# Minibinder design against a phage gp6-like head-tail connector protein

The site on this phage gp6-like head-tail connector protein, from Phyllobacteriaceae, posed a problem of mixed chemistry. Its largely helical surface placed nonpolar side chains among acidic and basic ones, so a binder had to cover the greasy patches while leaving nearby charges either paired or in water. Structures and outcomes alike were computed rather than measured, with each verdict on binding predicted from a modeled interface.

Target sequence, possibly one domain of the protein: MAVNLADLKAECRVLHSHEDTLLQRKLDTAKIFVESRIGQKLDEFEDGVPAPLDEAVLKVAAHLYEWRGVASETALTQIPEGFRALVNIYRKRPFA

Starting sequence of the 70-residue minibinder: SIKNIIEFIIGVIKLIPQVIKDIKENPDKREENIQELKMYLPLLAQLITDLIKAVKEARAKKKGGGKHHQ

In silico complex, binder last:
Amino acid sequence: MAVNLADLKAECRVLHSHEDTLLQRKLDTAKIFVESRIGQKLDEFEDGVPAPLDEAVLKVAAHLYEWRGVASETALTQIPEGFRALVNIYRKRPFA
Amino acid sequence: SIKNIIEFIIGVIKLIPQVIKDIKENPDKREENIQELKMYLPLLAQLITDLIKAVKEARAKKKGGGKHHQ
């Protein structure tokens, strides 16, 4: 099952609903970022999204929310350290 | 694949109207929403670069590597 808004709100410790649109957009952005780095859409996994990729989406989304308004074009290049290891496990080879 | 890269680009483009709407409707968060729009620029630039690279590699394979003269 894909990461949802409730999961992101729990990660960020957000208890209100007046930022739901913003948080959902951070989640959507994080999904695209992870998919672009592994080269594959998350809905293409026949057995469901692997838990490490769900965690990667969650971490990226939380990072974007936490640094909203501070980071601009470089926010996505300062992704948490564990992200690269997770991507390498699932990355399709670009030279296939 | 080329198809997936195009879909990723379209996905980012679809987020832009949502942010523009939020800029209009939420003036208290104007700066945060403007920074989000600016974040999409490097993401799109990378995806466009990936697309160009993938197209060049696909065309090179189709032509059998092509001939180069210096």

Below, target residues are always identified as such, and all other residues and all mutations belong to the binder. A script chose the mutations, and each mutant was compared with the parent sequence, meaning the best design up to that point.

The starting binder had two helices joined by a loop. Along helix 1, E7 and F8 lay by target K41, V12 and L15 met target I32 and T29 respectively, and V19 and D22 reached target R25. In the loop, K29 paired with target E19. Helix 2 made salt bridges from E32 to target R68 and from E36 to target R25 and K26, while M39 and L43 both rested against target L76.

## Helix 2 and its C-terminal stretch

The first mutant combined E32R, L43P and K61L. In the parent sequence, E32 formed a salt bridge with target R68 while sitting near the like charge of target E19, L43 contacted target L76, and K61 had no lasting contact with the target. Predicted binding was reduced, and the mutant could not be placed on the target with confidence. Proline may have disrupted helix 2, and arginine may have been repelled by target R68, but these effects could not be separated.

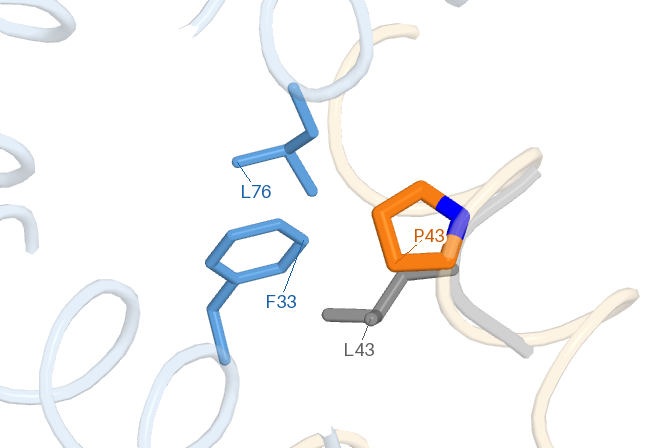
L43P near target F33 and L76, with the mutant laid onto the parent's pose and the old side chain in gray, the new one in orange and target residues in blue. Only one of the repeated predictions is pictured each time, with dashes for its possible hydrogen bonds; the text counts only contacts that most of the models share.

K61F placed an aromatic ring far along helix 2, where the lysine had no regular partner on the target. Computed binding stayed about the same, and the parent sequence was kept. F61 found no partner either, which suggested that the position lay outside the interface. A contact appeared between M39 and target S72, without evident benefit.

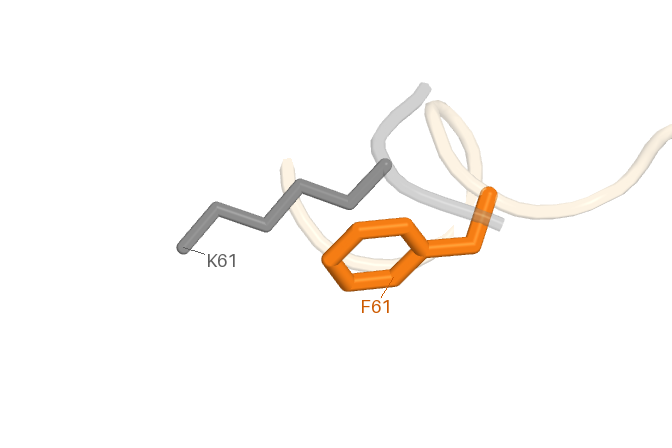
K61F, with the parent binder laid onto the mutant's pose and no target residue near enough to be drawn.

## The middle of the interface, around target I32 and L64

G11M put a long side chain on helix 1 where glycine had only grazed target I32. Computed binding went down sharply, and no reliable bound arrangement emerged. The helix probably passed too close to the target here to accommodate methionine. A glycine with little contact can still matter because it lets two surfaces approach each other.

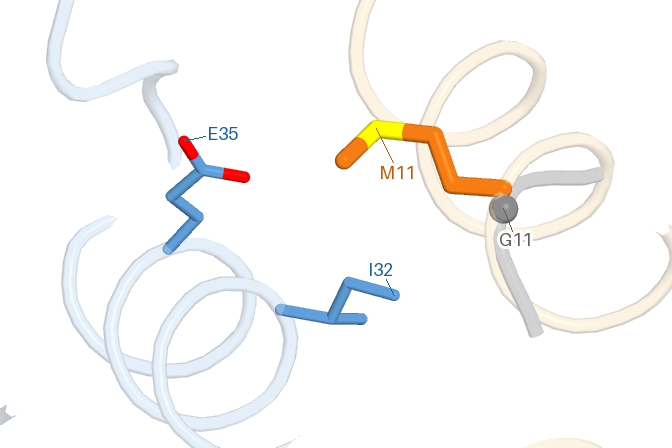
G11M beside target I32 and E35.

M39L exchanged one nonpolar residue for another on helix 2, where methionine had rested against target L64 and L76. Predicted binding was reduced. The mutant's placement was too uncertain for its contacts to be read, but hydrophobicity alone was apparently insufficient. Leucine is shorter and branched, and it may have been unable to follow the path of the flexible methionine.

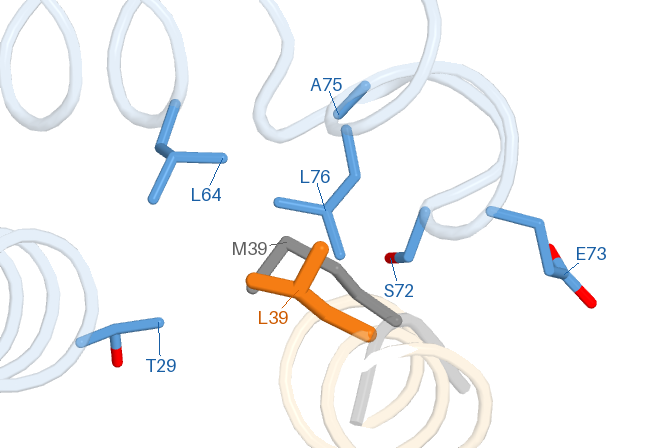
M39L among target T29, L64, S72, E73, A75 and L76.

## Helix 1 and the loop, from target K41 to E19

F8W enlarged the aromatic residue that had lain across target E35, S36, G39 and K41, where a target helix ran into a loop. Predicted binding improved, and this mutant became the parent sequence. W8 retained those contacts, extended to target I32 and Q40, and made a hydrogen bond to target E35. The gain plausibly came from the broader indole ring and its NH donor, which phenylalanine lacks. Elsewhere, E7 settled against target K41, Q18 met target R25, and L15 shifted its contact from target T29 to target D28.

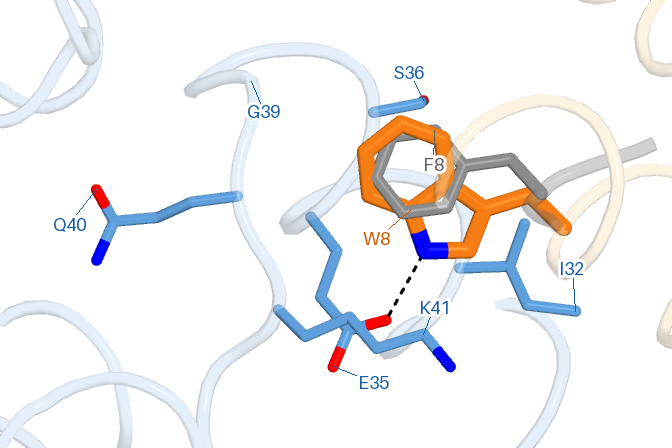
F8W with target I32, E35, S36, G39, Q40 and K41.

Next to the tryptophan, E7A removed a glutamate that had leaned on target K41 and formed a salt bridge with it. Predicted binding was essentially unchanged, and the mutation was not carried forward. A7 only brushed the lysine, so the ion pair seemed to have contributed little. Exposed salt bridges often do, because water solvates the separated charges well.

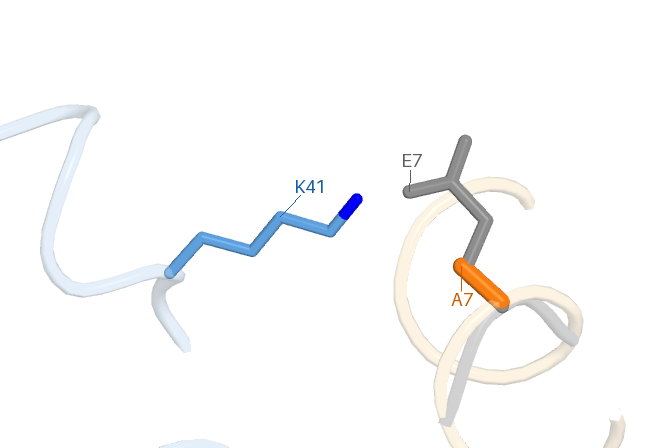
E7A next to target K41.

Q18E, V19G and K29H were introduced together. Q18 and V19 on helix 1 had both contacted target R25, while K29 in the loop had made a salt bridge with target E19. The result was a large drop in computed binding. E18 now sat near the like charge of target D28, G19 scarcely reached target R25, and H29 made only glancing contact with target H18 and E19. Y40 gained contact with target T29, while N4 lost its contact with target K41. Charge repulsion, lost packing, a lost ion pair and a helix loosened by glycine could all have contributed.

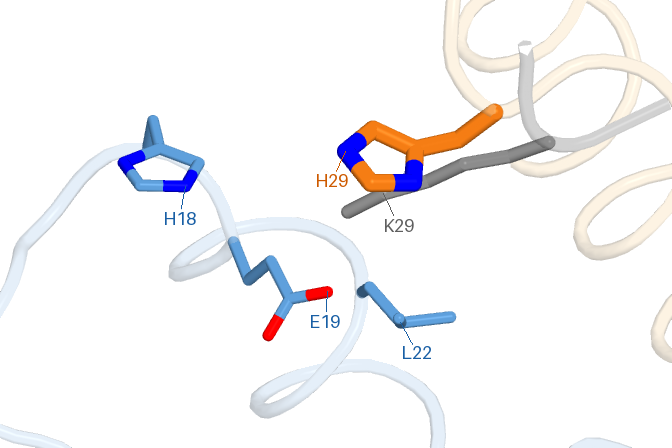
K29H near target H18, E19 and L22.

Another mutant carried E7R, L15A and E57Q. E7 had paired with target K41, L15 had lain against target D28, and E57 on helix 2 had made no consistent target contact. Predicted binding was greatly reduced, with no dependable model of the complex. Since E7A had been tolerated, losing that salt bridge was an unlikely explanation by itself. A positive charge facing target K41 or a gap left by the smaller A15 was more plausible, though neither was tested alone.

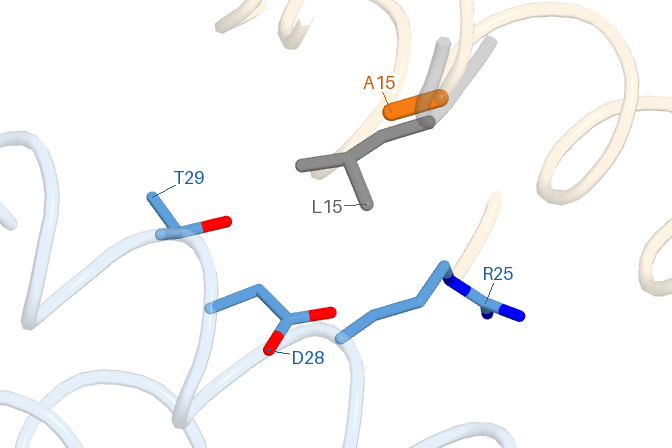
L15A near target R25, D28 and T29, with the mutant laid onto the parent's pose.

## The target loop around G39 and K41

W8L put an aliphatic side chain in place of the tryptophan, which had covered the target surface from I32 to K41 and hydrogen-bonded to target E35. Computed binding went down. L8 still reached target I32, E35 and S36, but it lost both the hydrogen bond and the contacts with target G39, Q40 and K41. The packing that E7, L15 and Q18 had gained with F8W also disappeared. Tryptophan had thus outperformed both phenylalanine and leucine, consistent with a patch that suited a broad ring bearing a donor.

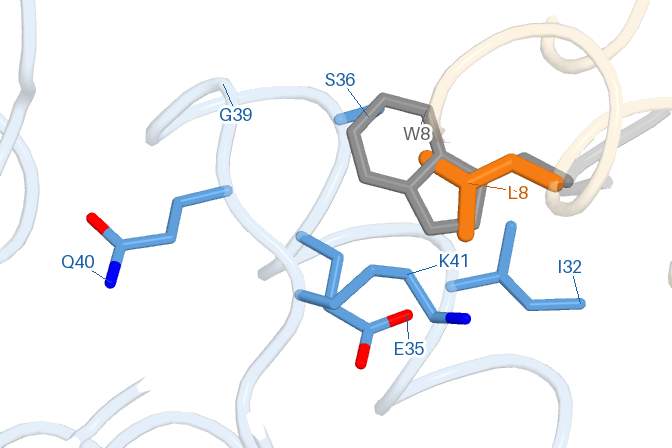
W8L with target I32, E35, S36, G39, Q40 and K41.

W8L was then combined with V12M and D50W. In the parent sequence, W8 spanned the target's helix-loop junction, V12 touched target I32, and D50 on helix 2 formed a salt bridge with target R37. This combination reduced predicted binding. L8 contacted only target E35 and K41, M12 remained on target I32, and W50 traded the salt bridge for contact with target G39 and F95. Among other shifts, P42 met target L76 and L43 met target F33. W8L alone had produced a similar outcome, so it could have explained the decline, and the new contacts did not make up for it.

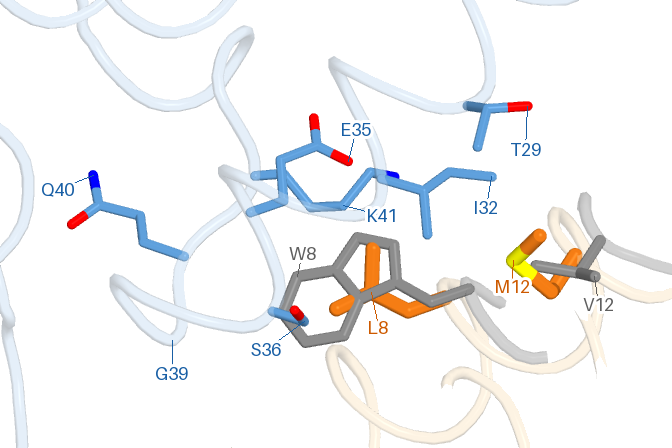
W8L and V12M with target T29, I32, E35, S36, G39, Q40 and K41.

Near the start of helix 1, N4Y replaced an asparagine that had touched target K41 and hydrogen-bonded to target E44. There was no appreciable change in computed binding, and N4 stayed in the parent sequence. Tyrosine preserved both interactions and added packing against target E44, while E7 lost its packing against target K41. This edge of the interface appeared to have room for a ring but little to gain from one.

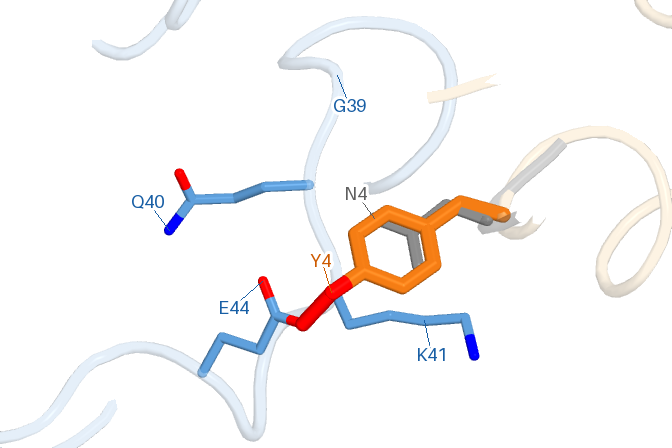
N4Y beside target G39, Q40, K41 and E44.

## The face toward target T29 and F33, and the binder's periphery

D22E, P42K and Q46M came in a single mutant. D22 on helix 1 had formed a salt bridge with target R25, while on helix 2, P42 had contacted target E73 and Q46 had just reached target R37. Computed binding went up, and all three mutations joined F8W in the parent sequence. K42 kept the contact with target E73 and added target L76, M46 lay against target F33 and R37, and Y40 gained contact with target T29. E22 lost the salt bridge and only skimmed target R25.

Methionine probably suited the aromatic ring of target F33 and the hydrocarbon stem of target R37. Replacing proline may also have steadied helix 2 while bringing a positive charge near the acidic target E73. The contacts therefore pointed toward the helix 2 mutations, but no mutant isolated any of the three.

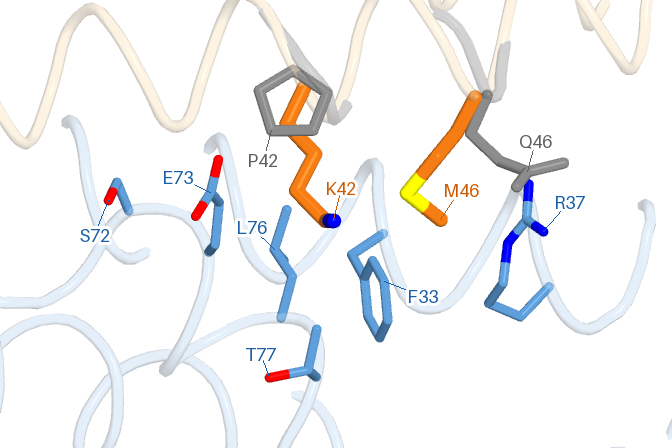
P42K and Q46M with target F33, R37, S72, E73, L76 and T77.

Y40L changed the tyrosine that now rested on target T29. Predicted binding remained about level, so the parent sequence stood. Leucine made the same contact, suggesting that neither the aromatic ring nor its hydroxyl was needed there.

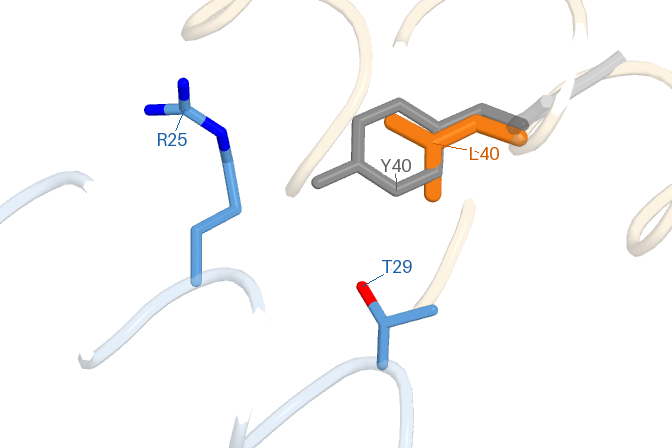
Y40L near target R25 and T29.

D28E lengthened an acidic residue in the binder's loop that had no persistent contact with the target. It left computed binding essentially unchanged and was not retained. The glutamate did not engage the target either, as might be expected of a conservative change away from the contact surface.

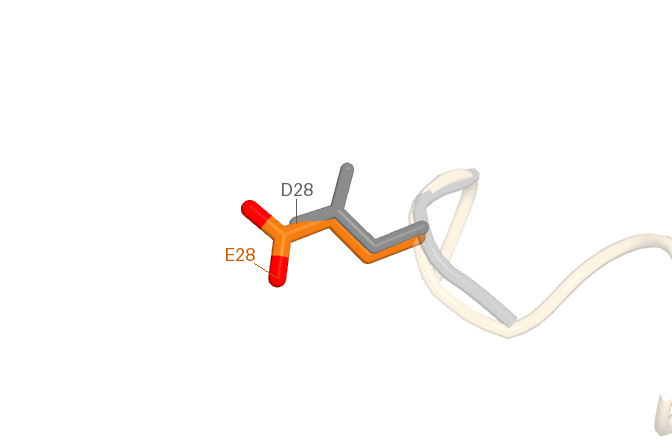
D28E, with no target residue close enough to be shown.

Y40L appeared again, this time with K63G and G66S. Y40 had contacted target T29, whereas K63 and G66, near the C terminus, had no stable target partners. Predicted binding was about the same, and none of the mutations was adopted. L40 again met target T29, and G63 and S66 stayed uninvolved. K42 lost its contact with target L76 at no clear cost, which hinted that this particular contact was dispensable.

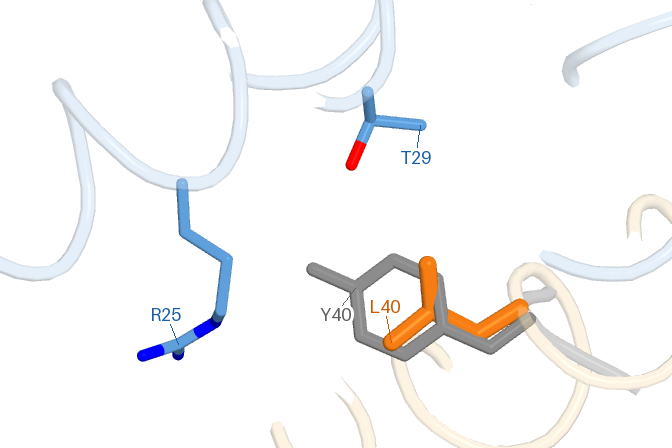
Y40L in the triple mutant, with target R25 and T29.

## Helix 2, from the contact with target R68 to the tail

E32K, L43I and D50F altered widely spaced points on helix 2. E32 had formed a salt bridge with target R68, and D50 another with target R37. Between them, L43 had lightly touched target T29, I32, F33 and L76. Computed binding fell steeply, and the binder's position on the target became uncertain. Removing both acidic partners of the target arginines, and making one of them positive, was a likely cause. The β-branched isoleucine, less favorable in a helix than leucine, could also have played a part.

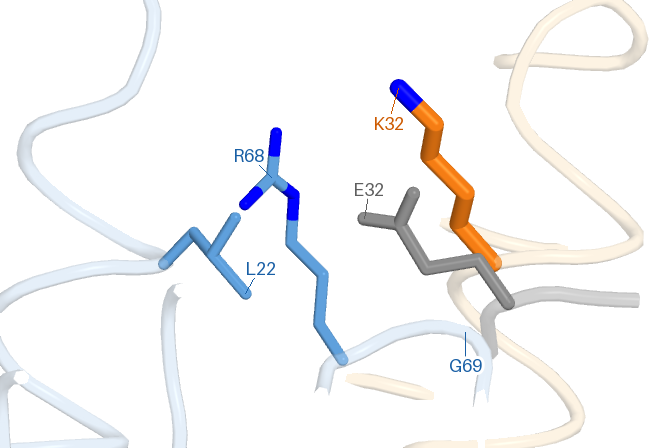
E32K near target L22, R68 and G69.

M39R introduced a charge where methionine had nestled against target L64, S72 and L76. Predicted binding was strongly reduced, and no trustworthy pose was obtained. Burying a guanidinium group in this largely nonpolar patch would probably have been costly. Taken with M39L, the result suggested that both shape and polarity mattered at this position.

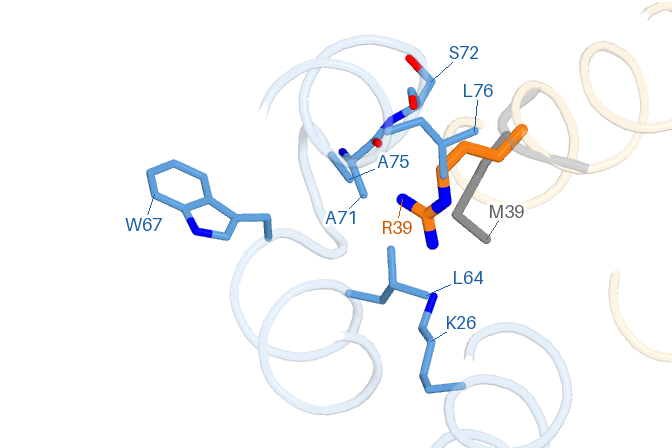
M39R among target K26, L64, W67, A71, S72, A75 and L76, with the mutant laid onto the parent's pose.

G66S was tried alone, at a glycine that had made no sustained contact with the target. Computed binding held steady, and the parent sequence was kept. Serine likewise made no lasting contact, in keeping with a C-terminal stretch that lay outside the interface.

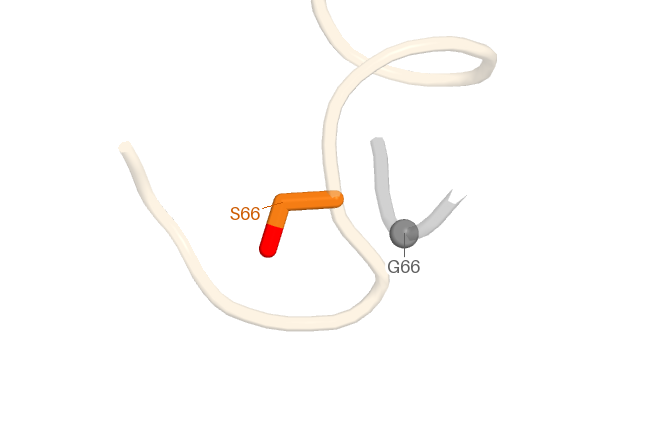
G66S, with no target residue within drawing range.

M39W, L43M and D50W were made together. M39 had contacted target L64, S72 and L76, L43 had grazed the patch around target F33, and D50 had paired with target R37. Computed binding went down by a wide margin, leaving no confident picture of the contacts. D50W had been compatible with a defined pose in an earlier mutant, whereas the other replacements of M39 had not. Crowding by W39 was therefore a reasonable suspect, although the three mutations were not separated.

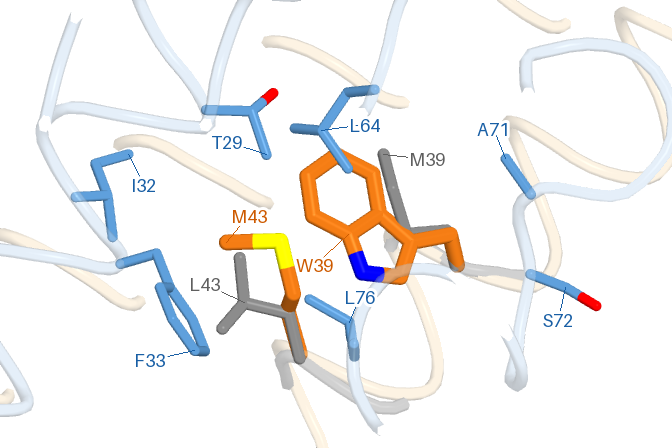
M39W and L43M near target T29, I32, F33, L64, A71, S72 and L76, with the mutant laid onto the parent's pose.

## The whole interface

The best design overall carried F8W, D22E, P42K and Q46M. Its predicted binding was greatly improved over that of the starting sequence, and its interface was modeled with moderate confidence.

Final sequence: SIKNIIEWIIGVIKLIPQVIKEIKENPDKREENIQELKMYLKLLAMLITDLIKAVKEARAKKKGGGKHHQ

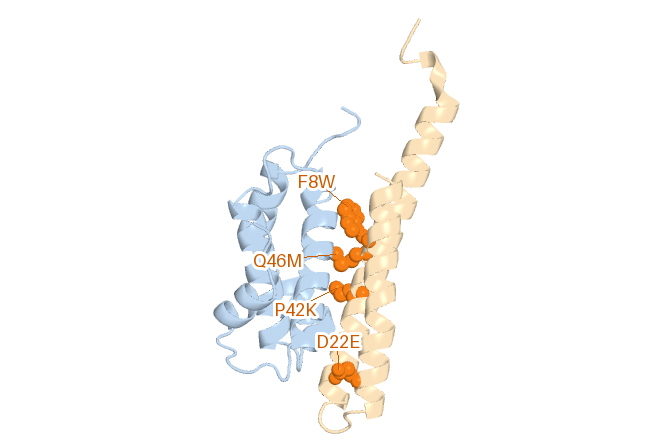
The whole final complex, with the target in pale blue, the binder in pale orange and the side chains that differ from the start as orange spheres.

The predictions most clearly favored two anchors, each supported by single mutations. At binder position 8, they preferred tryptophan, which covered the target's helix-loop junction and hydrogen-bonded to target E35. At position 39, they preferred a slender, flexible, nonpolar methionine against target L64, S72 and L76. They also favored glycine over methionine at position 11, probably because there was little room opposite target I32.

Support for other features came only from combined mutations. The favored design had methionine at position 46 against target F33 and R37, lysine in place of proline at position 42 near target E73, and the accompanying glutamate at position 22. It retained nonpolar L15 and V19, neutral Q18, and complementary charges in K29, E32 and D50, facing target E19, R68 and R37 respectively. E36 bridged target R25 and K26 but was never varied.

Predicted binding was largely indifferent to N4Y, E7A, Y40L and D28E, and to K61F and G66S near the C terminus. The predictions argued against leucine at position 8, bulk at position 11, and a branched or charged replacement for M39. More tentatively, they also disfavored a large ring at position 39, proline or glycine at contacting helical positions such as 43 and 19, and new like charges opposite target D28, K41 or R68.